# Side-chain swaps in a nanobody against a Fido domain-containing protein

The target was a Fido domain-containing protein from Bacilli, possibly a single domain of a larger chain. Its site was mostly helical and mixed hydrophobic with charged side chains. Every structure and outcome described here was computed, and nothing was measured experimentally.

Target sequence: MRYLTEPEIIMLNGLLIKKYSPMEPIGVVEPNSLNMSVELPKQVVFNQELYPSIPEKAGILYKNLVIKHCFANANKRTALASLGLFLKYNGWQLLAGNKDAEDFTVAIALDSNMALTTISNWIEKNSAMPKIR

Starting nanobody (VHH) sequence: QGQLVESGGGLVQPGGSLRLSCADAGSLANTVARAWYRQAPGKERELVARIFSFGYISYADFVKGRFTISRDNAKSTLYLQMNSLKPEDTAMYYCARIDSRNFDTPTYWGQGTRVTVSA

A model of the two together, with the target as the first chain:
């Protein structure tokens, strides 16, 4: 299991701002929220992982990066890029088209009551576990 | 572009039901969601229900299972089934499209259909 680190997510944020909105400020504005987002997928309670599957781990990382506003800019893009990178590190590949993934990210931002299971099910349905090259 | 046309409103007693319809003749390009909003006299417009392009549905808390949003993509029609209606549901009901690029404010509005719930 490989988790994303805060420096990796910060680097993704900076790259995405430079690529898509280069005049916007770069920075972490909520460092405690960023730390929480990185640590939640790793949580263990009573010797059991709180988020045991890859879709659940990816889902809680993705959700928090959308809703916690860790960065000055590009929070939604950073969340989606982080989702893709986390899945890739763990042998998965997100297959959703750019528009479909962007629309889903908007839905997370718009619905504060969206359940994690909705997000993890979407990830599972829209990803491949590469067993074949 | 295109017109959103609501229908199905009317006068109904408390506990009654209505089914609202919204015909949408326009292009749905860049539409992330379709929605029902309502506005009571002297109040701000508020979200009632929303259905996203990928099928996810969300409701305002006040709905509490009484309303059901649905769509018929072949007919480009959006529906709101309203059950267990209460006097506080009295409002003008609007159909809307939500643009993915400016989702804080719906891009297109219908003219509305009036729902009145009174004894």
């Amino acid at each position: 299991m490989r988790y994303l680190t805060e420096p990796e997510i910060i680097m993704l944020n900076g790259l995405l701002i430079k690529k898509y909105s280069p005049m916007e400020p770069i920075g972490v504005v909520e460092p405690n929220s960023l730390n929480m987002s990185v640590e939640l997928p790793k949580q263990v309670v009573f010797n059991q992982e709180l988020y045991p599957s890859i879709p659940e781990k990816a889902g809680i990382l993705y959700k928090n990066l959308v809703i916690k506003h860790c960065f000055a800019n590009a929070n939604k893009r950073t969340a989606l890029a982080s989702l893709g990178l986390f899945l890739k590190y763990n042998g998965w590949q997100l297959l959703a088209g750019n528009k479909d993934a962007e629309d889903f990210t908007v839905a997370i931002a718009l619905d504060s009551n969206m359940a994690l299971t909705t997000i993890s099910n979407w990830i599972e349905k829209n990803s491949a576990m590469p067993k074949i090259r | 572009q295109g017109q959103l046309v609501e229908s199905g409103g009317g006068l109904v007693q408390p506990g009654g039901s209505l089914r609202l319809s919204c015909a949408d003749a326009g292009s749905l390009a860049n539409t992330v969601a379709r929605a029902w909003y309502r506005q009571a006299p002297g109040k701000e417009r508020e979200l009632v229900a929303r259905i996203f392009s990928f099928g996810y549905i969300s409701y305002a808390d006040f709905v509490k299972g009484r309303f059901t949003i649905s769509r018929d993509n072949a007919k480009s029609t959006l529906y709101l089934q309203m059950n267990s209606l209460k006097p506080e549901d009295t409002a003008m009901y609007y159909c809307a499209r939500i643009d993915s690029r400016n989702f804080d404010t719906p891009t297109y509005w219908g003219q509305g259909t009036r729902v009145t719930v009174s004894a």

Residues were numbered sequentially along each chain, without an antibody scheme. The starting binder lay against the target's Asp103, Phe104, Val106, Ala107 and Leu110, and also reached Lys76, Asp111, Met114 and Thr118. CDR2 supplied most of the interface, joined by the binder's Val32 in CDR1 and Phe103 in CDR3.

## Aspartate in place of Tyr56

Binder Tyr56, in CDR2, hydrogen-bonded to the target's Asp111 and rested against Met114 and Thr118. The predicted effect of aspartate was negative, and the mutant could not be placed reliably. A short carboxylate probably lost the ring's packing and was repelled by Asp111.

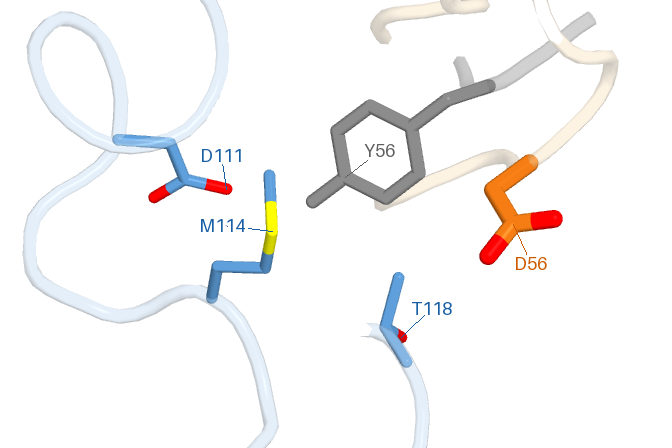
Aspartate (orange) in place of binder Tyr56 (gray), with target Asp111, Met114 and Thr118 in blue. The close-ups each come from a single predicted structure, whose polar contacts are dashed; the text goes by what most predictions agree on, which may be fewer bonds.

## Aspartate in place of Phe52

Phe52, in CDR2, covered the target's Ala107 and Leu110. Aspartate here had a negative predicted effect and left the binding geometry uncertain. This nonpolar patch presumably offered nothing to compensate for burying a charge.

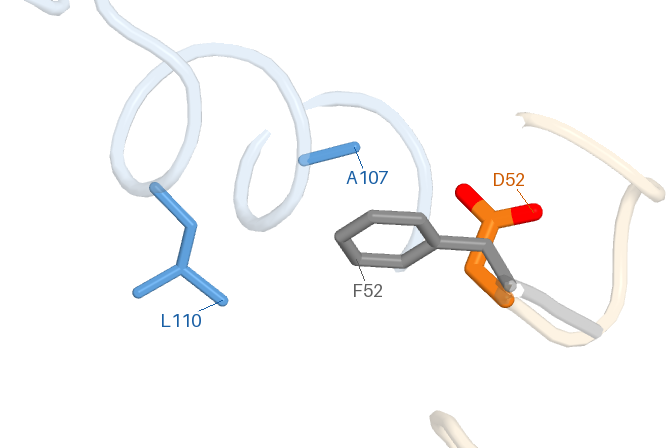
Aspartate in place of Phe52, overlaid on the earlier pose beside target Ala107 and Leu110.

## Tryptophan in place of Val32

In CDR1, Val32 sat against the target's Asp103 and Val106. With tryptophan, the predicted effect was negative. No dependable complex emerged, perhaps because the indole was too large for the space beside the helix.

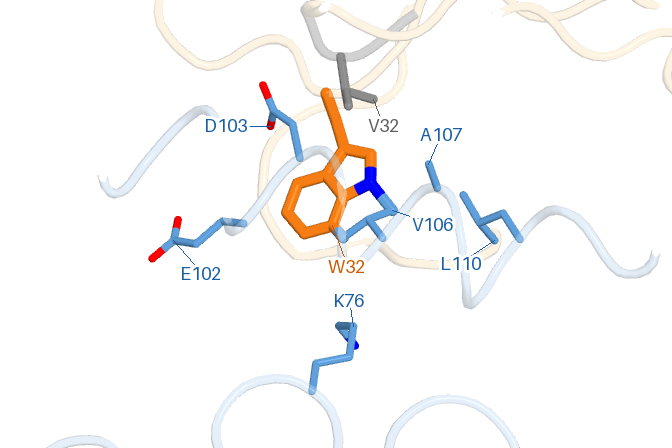
Tryptophan in place of Val32, with target residues including Asp103, Val106 and Ala107.

## Glycine in place of Ser58

Ser58 of CDR2 only grazed the target's Asp111. The predicted effect of glycine was negative, with no well-defined placement. So faint a contact did not explain the result, although added backbone flexibility may have contributed.

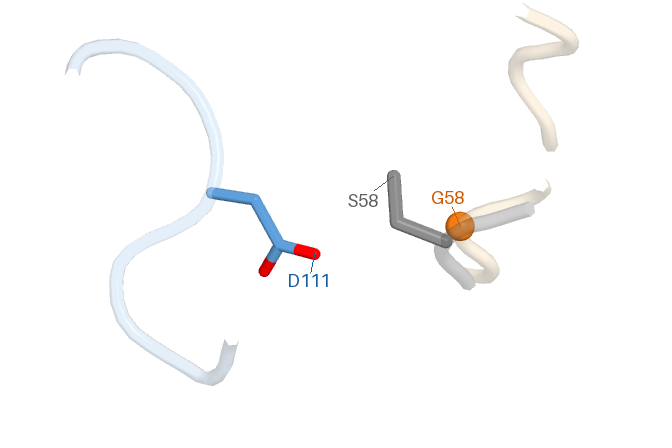
Glycine in place of Ser58, near target Asp111.

## Tyrosine in place of Val32

This mutant put tyrosine where the binder's valine met target Asp103 and Val106. Its predicted effect was negative, and its contacts could not be assigned. Together with the tryptophan result, this suggested little room for an aromatic ring.

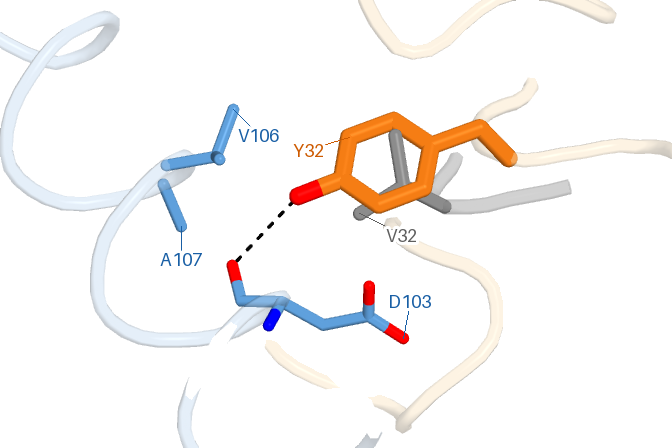
Tyrosine in place of Val32, with target Asp103, Val106 and Ala107.

## Asparagine in place of Ser58 and glycine in place of Phe103

Binder Ser58 lay just within reach of target Asp111, while Phe103 in CDR3 leaned on target Lys76, Val106 and Leu110. Together the swaps had an essentially neutral predicted effect, so the starting design remained the running best.

Asn58 packed against Asp111 and hydrogen-bonded to it. Gly103 kept only a trace of contact with Val106, and binder Asp104 settled onto Leu110. A gain in one loop may have balanced a loss in the other.

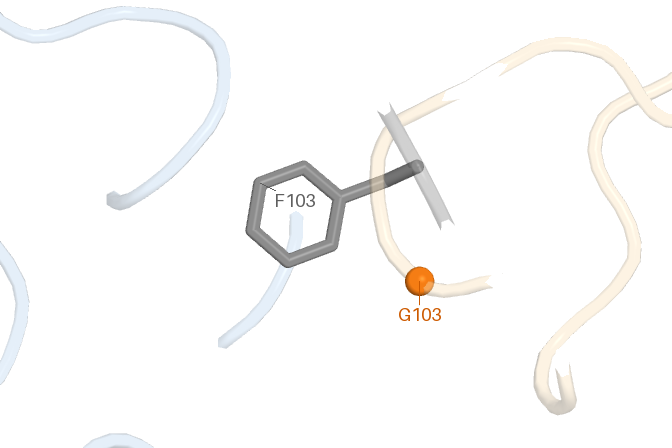
Glycine in place of binder Phe103, with the old binder overlaid on the new pose and no target residue near enough to draw.

## Aspartate in place of Ser58

Aspartate replaced the CDR2 serine that brushed target Asp111. The swap was negative in its predicted effect and gave no trustworthy arrangement. Repulsion between neighboring carboxylates was a likely cause.

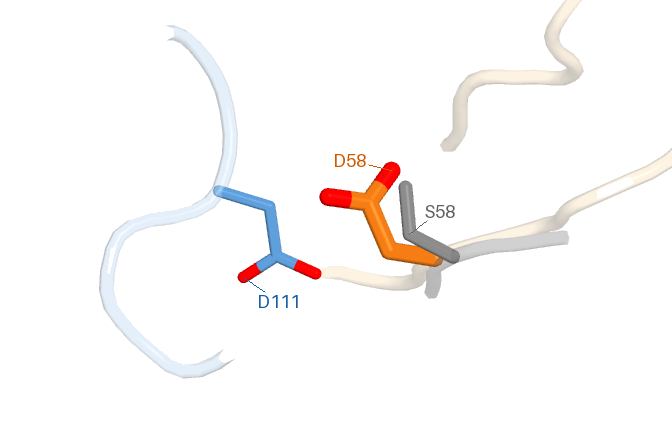
Aspartate in place of Ser58, near target Asp111.

## Arginine in place of Phe52 and tyrosine in place of Phe103

Both binder phenylalanines touched target Leu110, with Phe52 also on Ala107 and Phe103 on Lys76 and Val106. The pair of swaps produced a negative predicted effect, and the complex was poorly defined. Arginine's charge plausibly suited the nonpolar patch badly, but neither swap was tested alone.

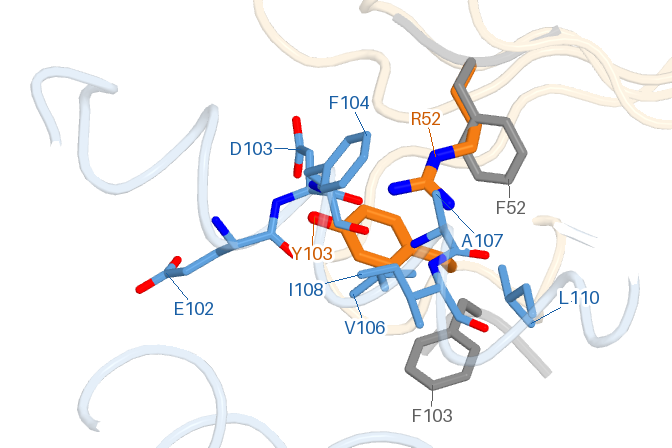
Arginine in place of Phe52 and tyrosine in place of Phe103, overlaid on the earlier pose with target residues including Val106, Ala107 and Leu110.

## Glycine in place of Phe52

Glycine removed the CDR2 ring that lay over target Ala107 and Leu110. The predicted effect was negative, without a reliable placement. Since no charge was introduced, loss of the hydrophobic ring itself appeared to matter.

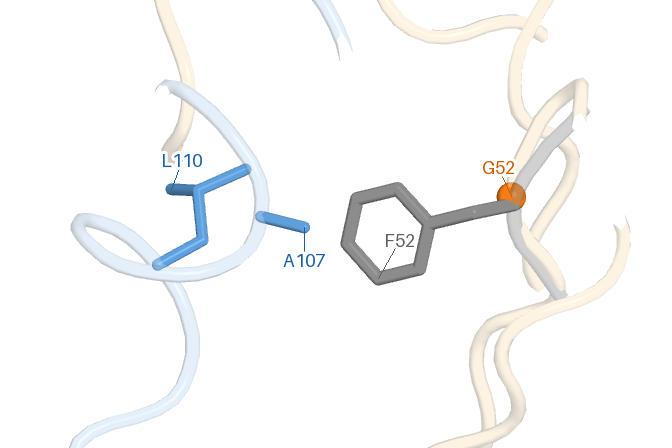
Glycine in place of Phe52, overlaid on the earlier pose beside target Ala107 and Leu110.

## Asparagine in place of Ser58

Here asparagine alone replaced the binder serine at the edge of target Asp111. The predicted effect was positive, and this mutant became the running best.

Asn58 made fuller contact with Asp111, though without a hydrogen bond in this model. Its amide probably added reach while avoiding aspartate's negative charge. The result also suggested that Gly103 had offset this benefit in the earlier pair.

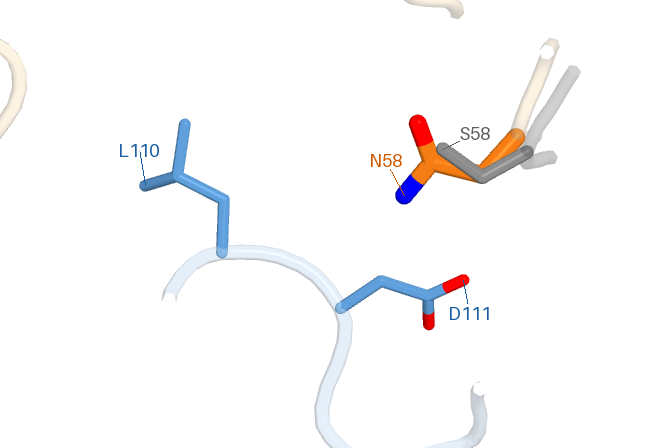
Asparagine in place of Ser58, with target Leu110 and Asp111.

## Isoleucine in place of Phe103

In the running best, now carrying Asn58, Phe103 contacted target Lys76, Val106, Ala109 and Leu110. Isoleucine had a negligible predicted effect and was not kept. It still met Val106 and Leu110, so a smaller hydrophobic group seemed sufficient in this pose.

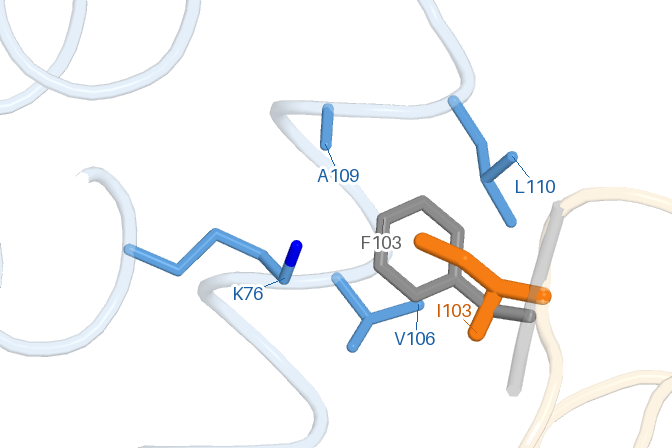
Isoleucine in place of Phe103, with target Lys76, Val106, Ala109 and Leu110.

## Asparagine in place of Phe103

A polar amide replaced the same CDR3 ring, which spanned the target from Lys76 to Leu110. The predicted effect was about neutral, leaving the running best unchanged.

Asn103 made no lasting contact, but binder Asp104 formed a salt bridge with target Lys76 and lay against Leu110. The neighboring residue apparently compensated for the missing ring.

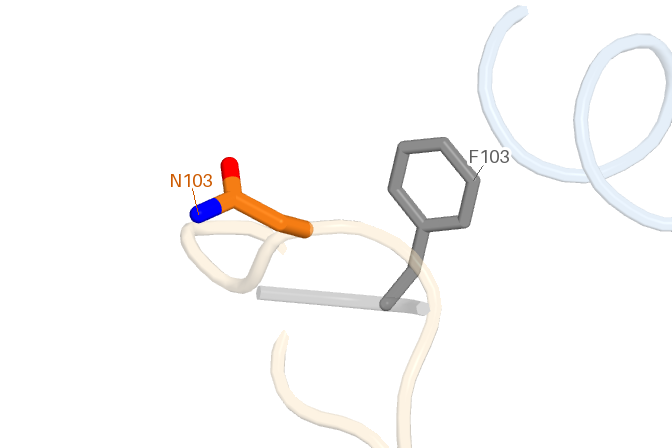
Asparagine in place of binder Phe103, with the old binder overlaid on the new pose and no target residue within drawing range.

## Aspartate in place of Asn102

Asn102, in CDR3, had no persistent contact with the target. Aspartate had a large positive predicted effect and joined Asn58 in the new running best.

Asp102 formed a salt bridge with target Arg77 and a backbone hydrogen bond to target Glu102. Binder Phe103 left Val106 and Leu110 for Arg77 and Glu102, adding its own backbone hydrogen bond to the latter. Binder Phe54 lost contact with target Asp103.

The new charge pair probably anchored CDR3 in a different position. That gain appeared to outweigh both the lost packing and the closeness of Asp102 to the like-charged Glu102.

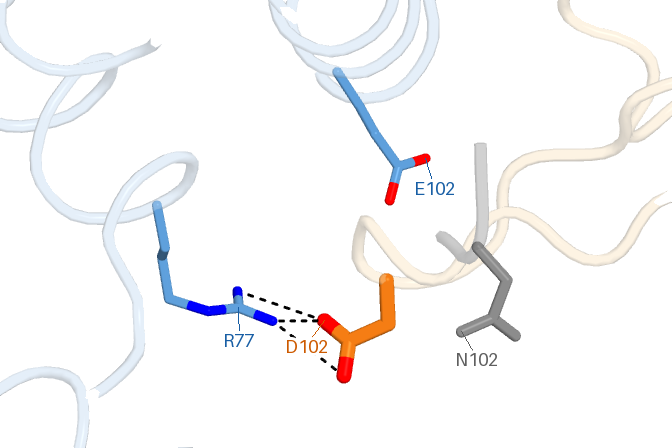
Aspartate in place of Asn102, with the old binder overlaid on the new pose beside target Arg77 and Glu102.

## Arginine in place of Ser53 and tryptophan in place of Tyr56

In CDR2, Ser53 hydrogen-bonded to target Asp103, while Tyr56 bonded to Asp111 and covered Met114 and Thr118. The combined predicted effect was strongly negative, and no credible complex was obtained. Both swaps exchanged a hydrogen-bonding hydroxyl for greater bulk, so either could have disturbed the fit.

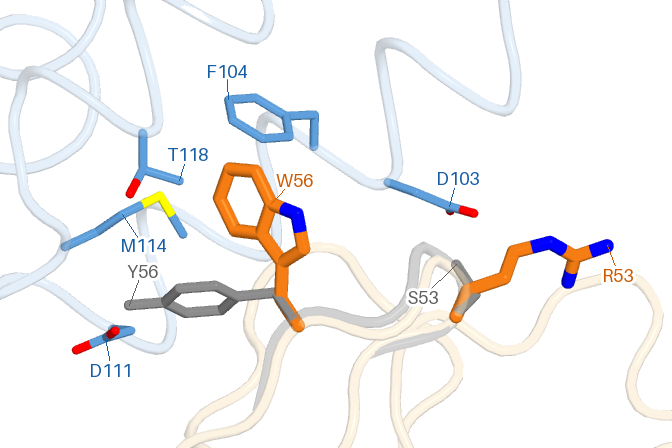
Arginine in place of Ser53 and tryptophan in place of Tyr56, overlaid on the earlier pose with target Asp103, Phe104, Asp111, Met114 and Thr118.

## Tyrosine in place of Arg50 and serine in place of Asn58

Arg50 of CDR2 lay against target Leu110 and hydrogen-bonded to its backbone. Binder Asn58 by now both touched and hydrogen-bonded to target Asp111. A positive predicted effect made this mutant the running best, returning position 58 to serine.

Tyr50 preserved both interactions with Leu110 and extended onto Asp111. Ser58 hydrogen-bonded to Asp111, and binder Ile98 gained contact with Leu110. The ring may have covered this patch well enough to make asparagine's extra reach unnecessary, although the two contributions were not separated.

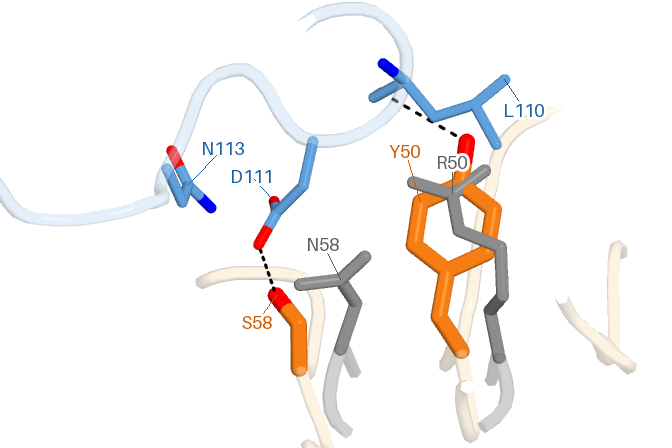
Tyrosine in place of Arg50 and serine in place of Asn58, with target Leu110, Asp111 and Asn113.

## Aspartate in place of Phe54 and threonine in place of Ser100

Phe54 in CDR2 rested on target Phe104 and Ala107. Ser100 in CDR3 hydrogen-bonded to target Glu102 and made a backbone hydrogen bond to Lys99. For this pair the predicted effect was large and negative, with the binder's position unresolved. A carboxylate against a hydrophobic surface was a plausible cause, but crowding by threonine's added methyl group could not be excluded.

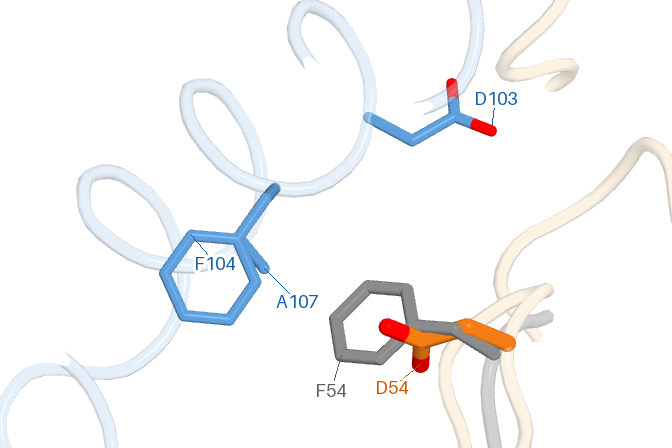
Aspartate in place of Phe54, overlaid on the earlier pose with target Asp103, Phe104 and Ala107.

## The overall best design

The best design carried tyrosine in place of Arg50 and aspartate in place of Asn102. Relative to the start, the predicted effect was strongly positive, and the interface was modelled with confidence.

Final sequence: QGQLVESGGGLVQPGGSLRLSCADAGSLANTVARAWYRQAPGKERELVAYIFSFGYISYADFVKGRFTISRDNAKSTLYLQMNSLKPEDTAMYYCARIDSRDFDTPTYWGQGTRVTVSA

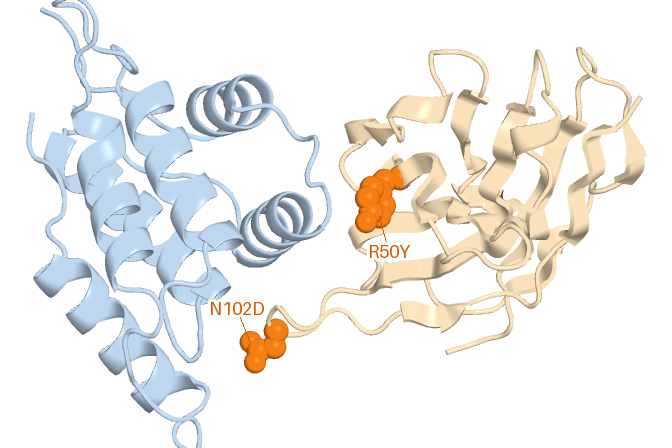
The final complex, with the target in pale blue, the binder in pale orange, and binder Tyr50 and Asp102 as orange spheres.

## What the predictions favored

The predictions favored an aromatic CDR2 over the target's hydrophobic surface. Binder Tyr50 and Phe52 covered target Leu110, Phe54 covered Phe104 and Ala107, and Tyr56 reached Met114 and Thr118. Target Asp111 was best served by neutral hydrogen-bond donors, namely Tyr56 and either serine or asparagine at binder position 58. At binder position 32, compact valine was preferred.

In CDR3, the clearest gain came from an acidic residue at position 102 facing target Arg77, alongside hydrogen bonds from binder Ser100 and the loop backbone to target Glu102. Binder position 103 tolerated isoleucine and asparagine before that salt bridge formed, but was not varied afterward, and its ring ended up against target Lys76, Arg77, Leu80, Glu102 and Thr105.

The predictions disfavored large aromatics at binder position 32, aspartate near target Asp111, glycine at 58, and loss of the ring at 52. On the weaker evidence of paired swaps, they also argued against a charge at binder position 54 and extra bulk at 53 and 56.